# Swaps in a minibinder against translational inhibitor protein

The target is translational inhibitor protein.

Target sequence: MKSVIETKNAPSAIGPYSQAICFNGILYASGQIPINPDTGDLVENDIEKQTRQVLKNIDAVLLQAGTTKDKIVKTTIFITNINNSSQVNDIYADYFKGTIFPARSTVEVSALPKGALVEIEVIAGV

Starting binder: DKESDYERARITADILRIVFEYYAERLEELAENADKLSPEEQVERARNIIESMVDAAARILERALQ

Backbone model:
Amino acid sequence: MKSVIETKNAPSAIGPYSQAICFNGILYASGQIPINPDTGDLVENDIEKQTRQVLKNIDAVLLQAGTTKDKIVKTTIFITNINNSSQVNDIYADYFKGTIFPARSTVEVSALPKGALVEIEVIAGV
Amino acid sequence: DKESDYERARITADILRIVFEYYAERLEELAENADKLSPEEQVERARNIIESMVDAAARILERALQ
């Protein structure tokens, strides 16, 4: 049975998509950009602050689904400047410290919504 | 199986603790930024935080009763 996961503590869906879907014990979450859900705006144009906000948004979605970051099995990281990858990687490594690291892809793209520097998509067990 | 039930209960409690810690941090951030908000905005954001916490906790408890 497919169920919708929705929380006000991550950016609202502003198009024809859900924040996340649970199906057969797996959470499929939309990519998160570094919007502060309280303001509706991107946080400061700084790769570290944006990466931290993305991870907070991911946590909100995970917790709404009744799961936690240790259940993430796959991440996909989208960045607009590959030179930022080491800074993203440092924050990412700290976030997953003490867990088994998920499978991961990192790709550079020409742009992300609202001019974000980073977007992270996750798949997790529930 | 009784051992499996105890493990599920422990996992449920751990996740609830993480939920409450996450939303407590959100309330601290709201308090730190209170100067930037009208009283009405402060109450509304606090309400949204509390409602989100309760909704997440309720879903977690509902799954534990399956």
């Amino acid at each position: 049975m497919k169920s919708v996961i929705e929380t006000k503590n991550a950016p609202s869906a502003i198009g024809p998509y859900s924040q996340a879907i649970c199906f057969n014990g797996i959470l499929y979450a939309s990519g998160q950009i570094p919007i502060n859900p309280d303001t509706g705006d991107l946080v400061e144009n700084d790769i570290e602050k944006q990466t931290r906000q993305v991870l907070k948004n991911i946590d909100a979605v995970l917790l709404q689904a009744g799961t936690t970051k240790d259940k993430i099995v796959k991440t996909t990281i989208f960045i607009t400047n590959i030179n930022n990858s080491s800074q993203v990687n440092d924050i990412y490594a700290d976030y997953f410290k003490g867990t088994i690291f998920p499978a991961r892809s990192t790709v550079e793209v020409s742009a992300l919504p609202k001019g974000a520097l980073v977007e992270i998509e996750v798949i997790a067990g529930v | 199986d009784k051992e499996s039930d105890y493990e599920r209960a422990r996992i449920t409690a751990d996740i609830l603790r993480i939920v409450f810690e996450y939303y407590a941090e959100r309330l601290e951030e709201l308090a730190e930024n209170a100067d930037k908000l009208s009283p009405e905005e402060q109450v509304e954001r606090a309400r949204n935080i509390i409602e989100s916490m309760v909704d997440a906790a309720a879903r977690i408890l509902e799954r534990a009763l399956q």

All structures and outcomes here are computed predictions, not measurements, and real binding may differ.

## Trial 1: V19A+Y22F

What does V19A+Y22F do to the starting binder, whose first-helix Val19 and Tyr22 have no reliably modelled contacts?

The design ranks far better and becomes the running best. Binder Ala19 rests against target Leu63, and Phe22 against target Lys56, Asp59, Ala60 and Leu63. Trimming these side chains may let the helix settle closer, though neither swap is tested alone.

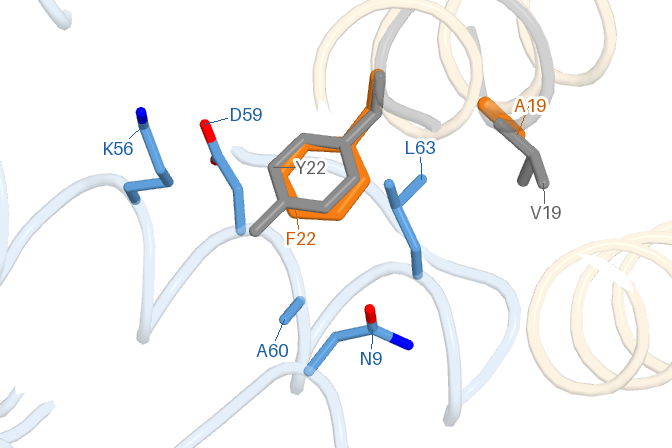
Binder swaps Y22F and V19A, old side chains gray and new orange, with target Asn9, Lys56, Asp59, Ala60 and Leu63 in blue. Throughout, dashed lines are the polar contacts of just the one model drawn; some don't hold up in repeat predictions, and the text doesn't count them.

## Trial 2: S52M+R63S

In the binder's second helix, Ser52 hydrogen-bonds to target Asn9, while Arg63 bonds to the target's Ala65 backbone and touches Gly66 and Val126. How does S52M+R63S fare?

It ranks far worse, with no reliable placement on the target. Methionine may crowd its site, and serine probably cannot match arginine's reach.

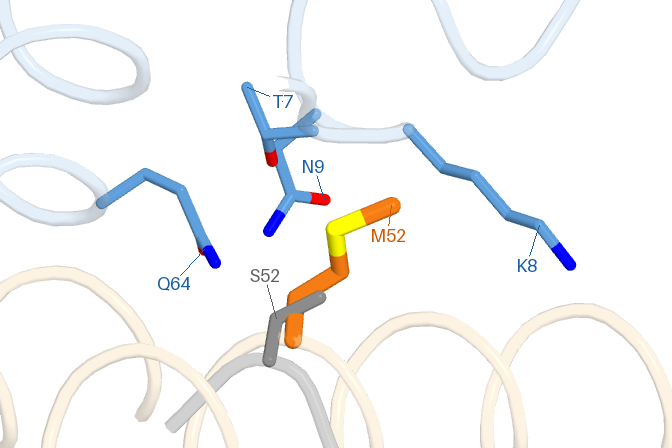
S52M with target Thr7, Lys8, Asn9 and Gln64.

## Trial 3: K2E+D55T

What about K2E+D55T, where binder Lys2 has no lasting contact and Asp55 grazes target Gln64?

Predicted affinity is higher, and both swaps are kept. Glu2 stays free, while Thr55 packs against target Gln64, perhaps helped by its methyl group. Binder Tyr23 also gains contact with target Leu63.

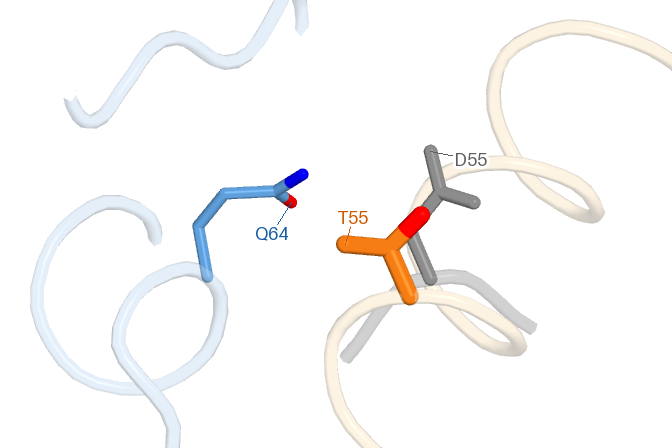
D55T beside target Gln64.

## Trial 4: E3L+A56S

Binder Glu3 has no steady partner, and Ala56 lies against target Leu63. What follows from E3L+A56S?

The ranking is essentially unchanged, so the running best stays. Leu3 finds no partner, and Ser56 hydrogen-bonds to the target's Leu63 backbone. Binder Tyr23 loses its contact with that leucine, possibly offsetting the gain.

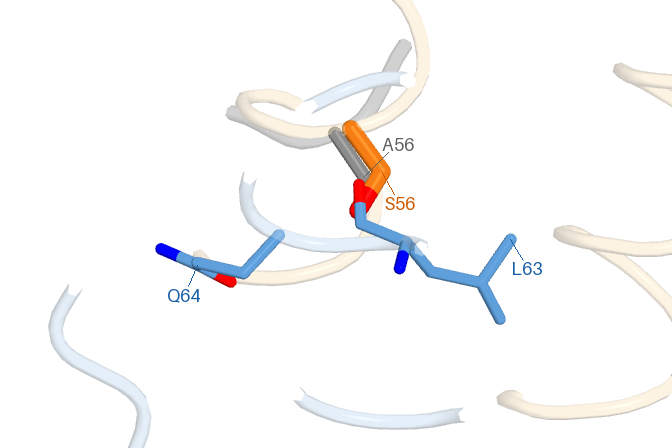
A56S with target Leu63 and Gln64.

## Trial 5: A19F+R63L

What happens with A19F+R63L, when binder Ala19 now just brushes target Leu63 and Arg63 bonds to the target's Ala65 backbone?

The predicted effect is strongly negative, and no dependable complex emerges. Phenylalanine may be too large, while leucine's side chain cannot donate a hydrogen bond.

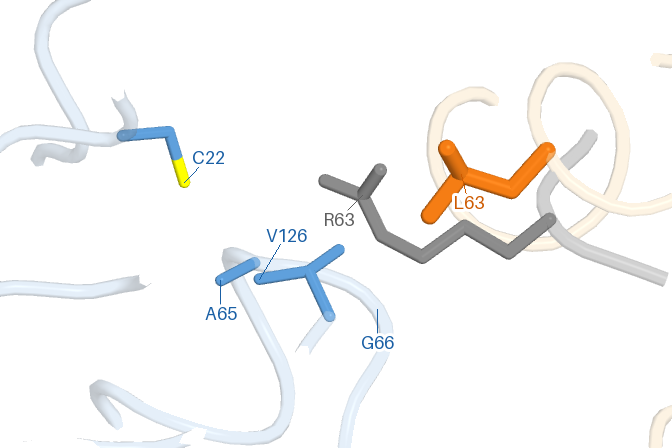
R63L with target Cys22, Ala65, Gly66 and Val126.

## Trial 6: Y23F+A56G

Binder Tyr23 and Ala56 both touch target Leu63. How does Y23F+A56G compare?

It is predicted to bind much more weakly. Phe23 keeps the contact, but Gly56 only skims target Leu63, Gln64 and Gly66. Glycine may cost packing and helix stability, though the lost tyrosine hydroxyl could also matter.

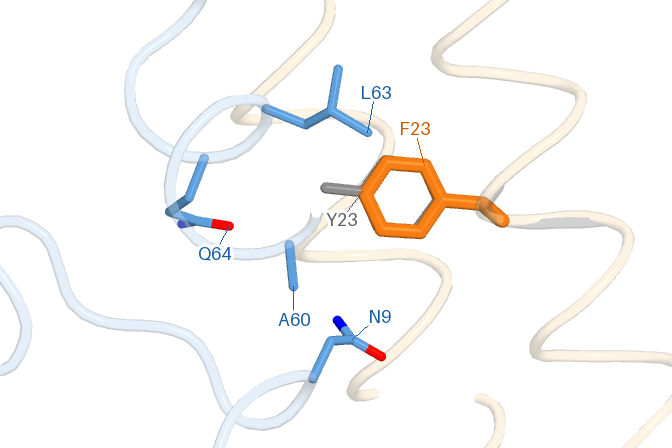
Y23F with target Asn9, Ala60, Leu63 and Gln64.

## Trial 7: I11E+S52G

What does I11E+S52G do, given that binder Ile11 has no steady contact and Ser52 bonds to target Asn9?

Predicted affinity is about the same, and neither swap is kept. Glu11 forms a salt bridge with target Lys71. Gly52 gives up the bond to target Asn9, but binder Asn48 gains a backbone hydrogen bond there, so the changes may cancel.

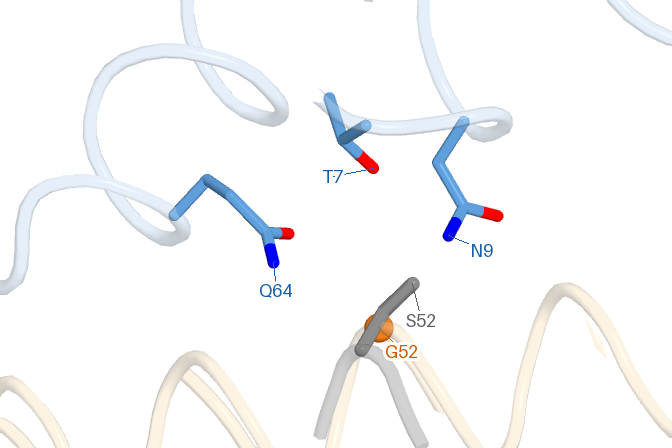
S52G with target Thr7, Asn9 and Gln64.

## Trial 8: F22T+R59S

Binder Phe22 covers target Asp59, Ala60 and Leu63, while binder Arg59 bonds to the target's Gln64 backbone and touches Ala65. What comes of F22T+R59S?

The pair is expected to hurt greatly, leaving the binder's position uncertain. Both replacements are probably too small to preserve those contacts.

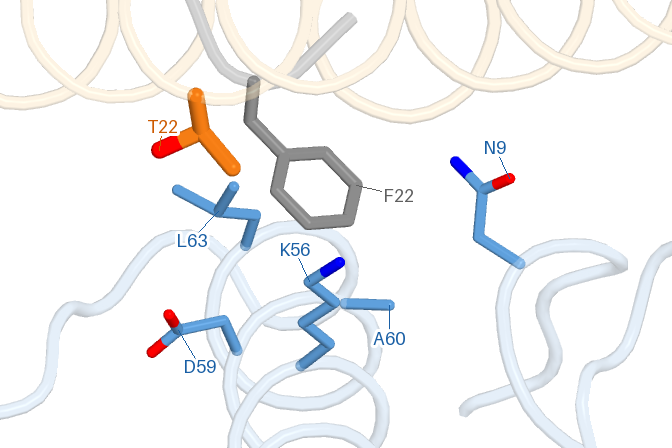
F22T with target Asn9, Lys56, Asp59, Ala60 and Leu63.

## Trial 9: Y23S+R45K

How does Y23S+R45K fare, with binder Tyr23 against target Leu63 and Arg45 bonded to the target's Asp38 backbone?

It ranks far worse. Lys45 retains the bond, but Ser23 loses touch with the target, and binder Ser52 releases target Asn9. Losing the ring is a plausible cause, though it is not isolated.

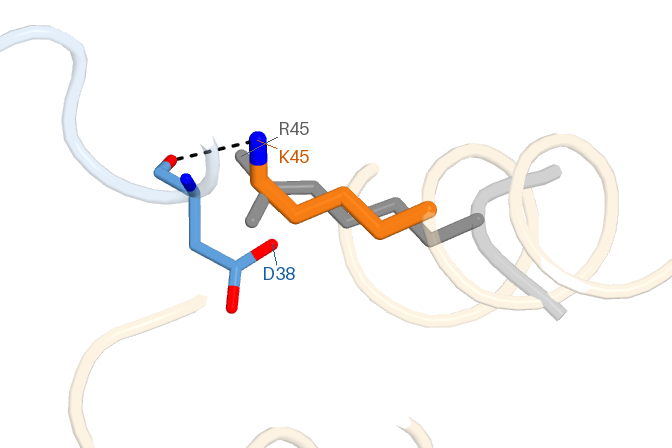
R45K beside target Asp38.

## Trial 10: S52T+A56F

Binder Ser52 bonds to target Asn9, and Ala56 meets target Leu63. What is the effect of S52T+A56F?

Predicted affinity is much lower, with no trustworthy docking. A branched side chain and a ring may not fit where this helix approaches the target.

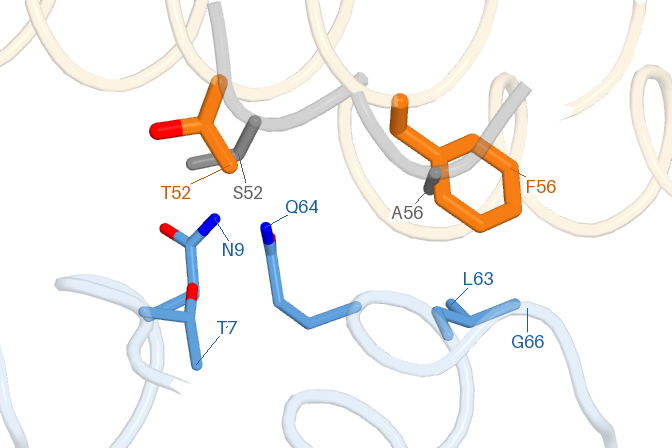
A56F and S52T with target Thr7, Asn9, Leu63, Gln64 and Gly66.

## Trial 11: I49S+R63E

What about I49S+R63E, where binder Ile49 grazes target Asn9 and Arg63 bonds to the target's Ala65 backbone?

The design ranks far worse and cannot be placed reliably. Glutamate cannot donate a hydrogen bond to a backbone carbonyl, and losing isoleucine might loosen the binder's fold.

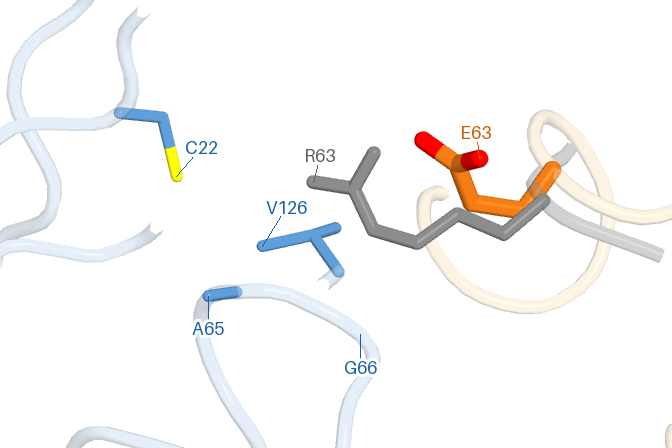
R63E with target Cys22, Ala65, Gly66 and Val126.

## Trial 12: I15A+A56S

Binder Ile15 brushes target Thr68, and Ala56 rests on target Leu63. What does I15A+A56S bring?

It is predicted to bind more tightly and becomes the running best. Ala15 still brushes target Thr68, while Ser56 both touches target Leu63 and bonds to its backbone. Since E3L+A56S was neutral, the accompanying swap seems to matter, although Ala15's contacts do not explain why.

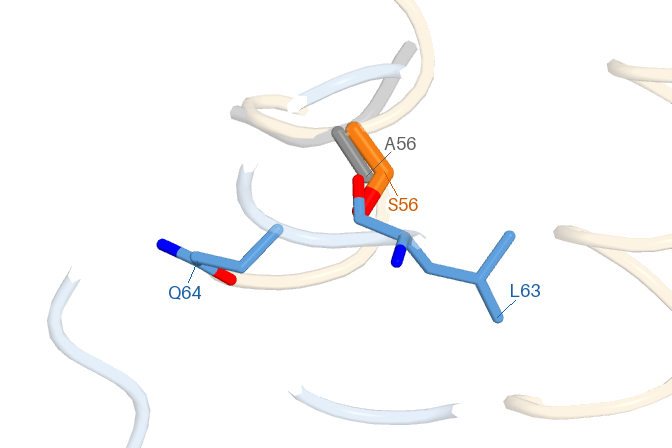
A56S beside target Leu63 and Gln64.

## Trial 13: R26Y+R45Y

Binder Arg26 and Arg45 form salt bridges with target Asp38, and Arg26 also bonds to target Asn9. How does R26Y+R45Y compare?

The predicted effect is strongly negative. Tyr26 hydrogen-bonds to the target's Asn9 backbone and Tyr45 to target Asp38, but neutral rings apparently cannot replace positive charge beside this aspartate.

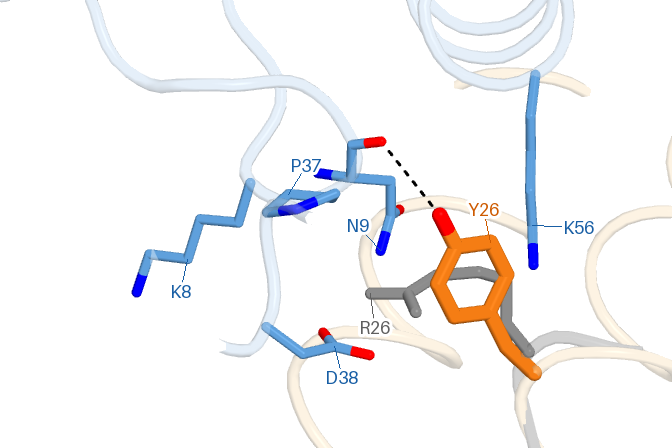
R26Y with target Lys8, Asn9, Pro37, Asp38 and Lys56.

## Trial 14: A19L+R59E

What follows from A19L+R59E, with binder Ala19 skimming target Leu63 and Arg59 bonded to the target's Gln64 backbone?

The design ranks far worse, without a credible bound arrangement. Leucine may overfill a tight space, and glutamate lacks arginine's hydrogen-bond donors.

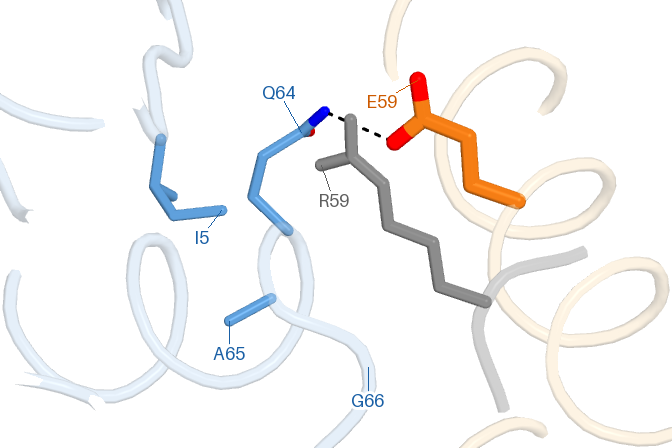
R59E with target Ile5, Gln64, Ala65 and Gly66.

## Trial 15: R26W+S56I

Binder Arg26 engages target Asn9 and Asp38, and Ser56 bonds to the target's Leu63 backbone. What does R26W+S56I do?

It is expected to hurt badly, and the modelled complex becomes unreliable. Added bulk, lost charge and the missing hydroxyl could each contribute.

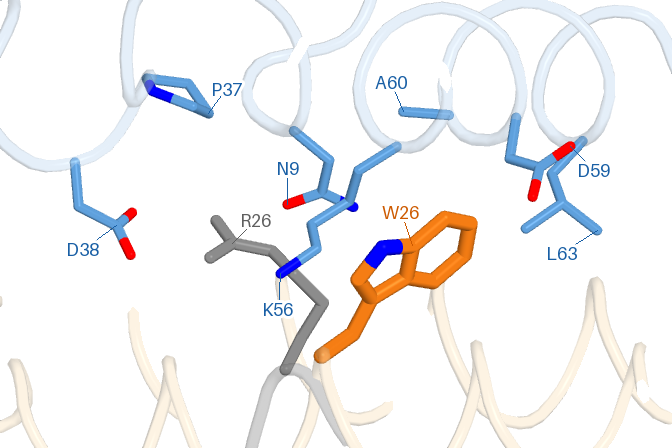
R26W with target Asn9, Pro37, Asp38, Lys56, Asp59, Ala60 and Leu63.

## Trial 16: E29V+I60N

Binder Glu29 pairs with target Lys56 but sits near the like-charged target Asp38, while Ile60 touches target Gly66. How does E29V+I60N fare?

Predicted affinity is much lower. Val29 hardly reaches target Asp38, and Asn60 bonds to the target's Gly66 backbone. Losing the salt bridge and nonpolar packing may outweigh the new bond and reduced repulsion.

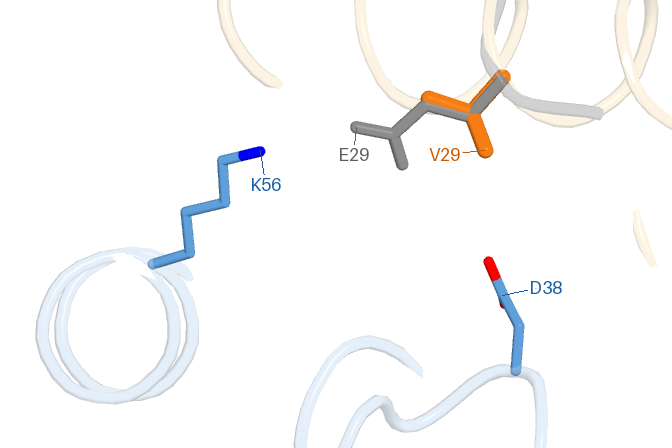
E29V with target Asp38 and Lys56.

## Trial 17: F22Y+R59M

What about F22Y+R59M, where binder Phe22 covers target Asp59, Ala60 and Leu63, and binder Arg59 bonds to the target's Gln64 backbone?

It ranks worse. Tyr22 keeps the packing and bonds to the target's Lys56 backbone, while Met59 touches target Ala65 without arginine's bond. That loss may contribute, as may broken salt bridges from binder Glu25 and Arg45. Tyrosine still permits docking here, suggesting that V19A mattered in the first trial.

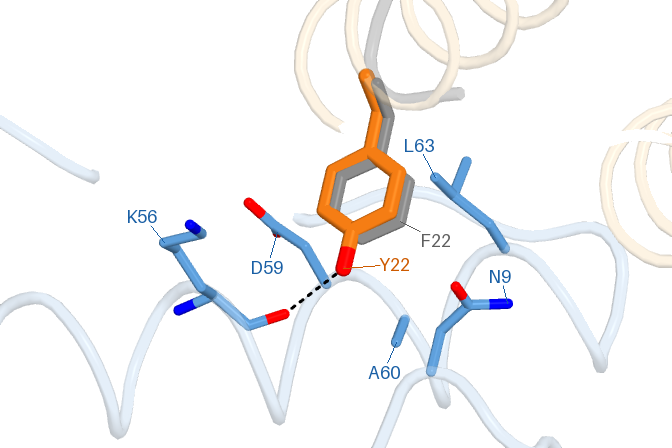
F22Y with target Asn9, Lys56, Asp59, Ala60 and Leu63.

## Trial 18: E29P+R59E

Binder Glu29 pairs with target Lys56, and Arg59 bonds to the target's Gln64 backbone. What comes of E29P+R59E?

It is predicted to bind far more weakly. Pro29 has no lasting contact, and Glu59 only grazes target Gln64, Ala65 and Gly66. The lost polar interactions probably matter, and proline may also distort the helix.

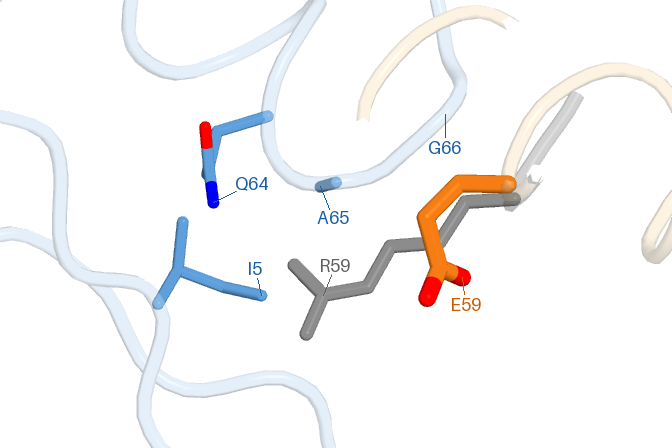
R59E beside target Ile5, Gln64, Ala65 and Gly66.

## V19A+Y22F+K2E+D55T+I15A+A56S together

The overall best comes from trial 12, carries these swaps and ranks far better than the start.

Final binder: DEESDYERARITADALRIAFEFYAERLEELAENADKLSPEEQVERARNIIESMVTSAARILERALQ

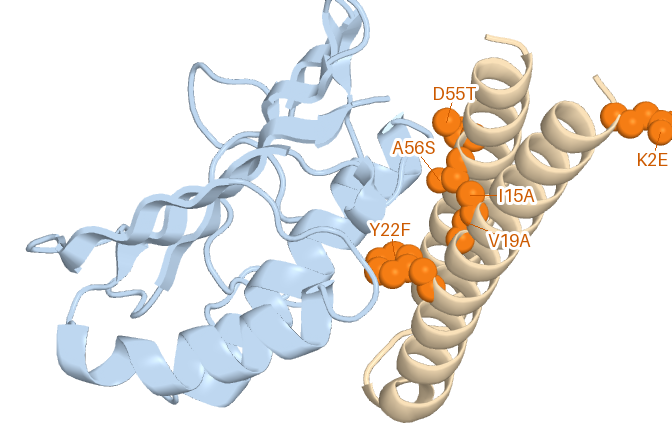
The final complex, target pale blue and binder pale orange, with side chains that differ from the start as orange spheres.

So what does this target want from a binder?

Because swaps came in pairs, preferences at single positions are inferences. Around target Leu63, the predictions favor phenylalanine at binder position 22, alanine at 19, and serine or alanine at 56. They also favor a small residue at binder position 52, facing target Asn9, and keeping binder Tyr23 and Ile60.

Among charged binder residues, they favor Arg26 and Arg45 beside target Asp38, Glu25 and Glu29 beside target Lys56, and Arg59 and Arg63 reaching the target backbone at Gln64 and Ala65.

In the binder, the predictions argue against extra bulk at 19, 52 or 56, removing the rings at 22 or 23, replacing those arginines with neutral or acidic residues, and placing glycine at 56 or proline at 29.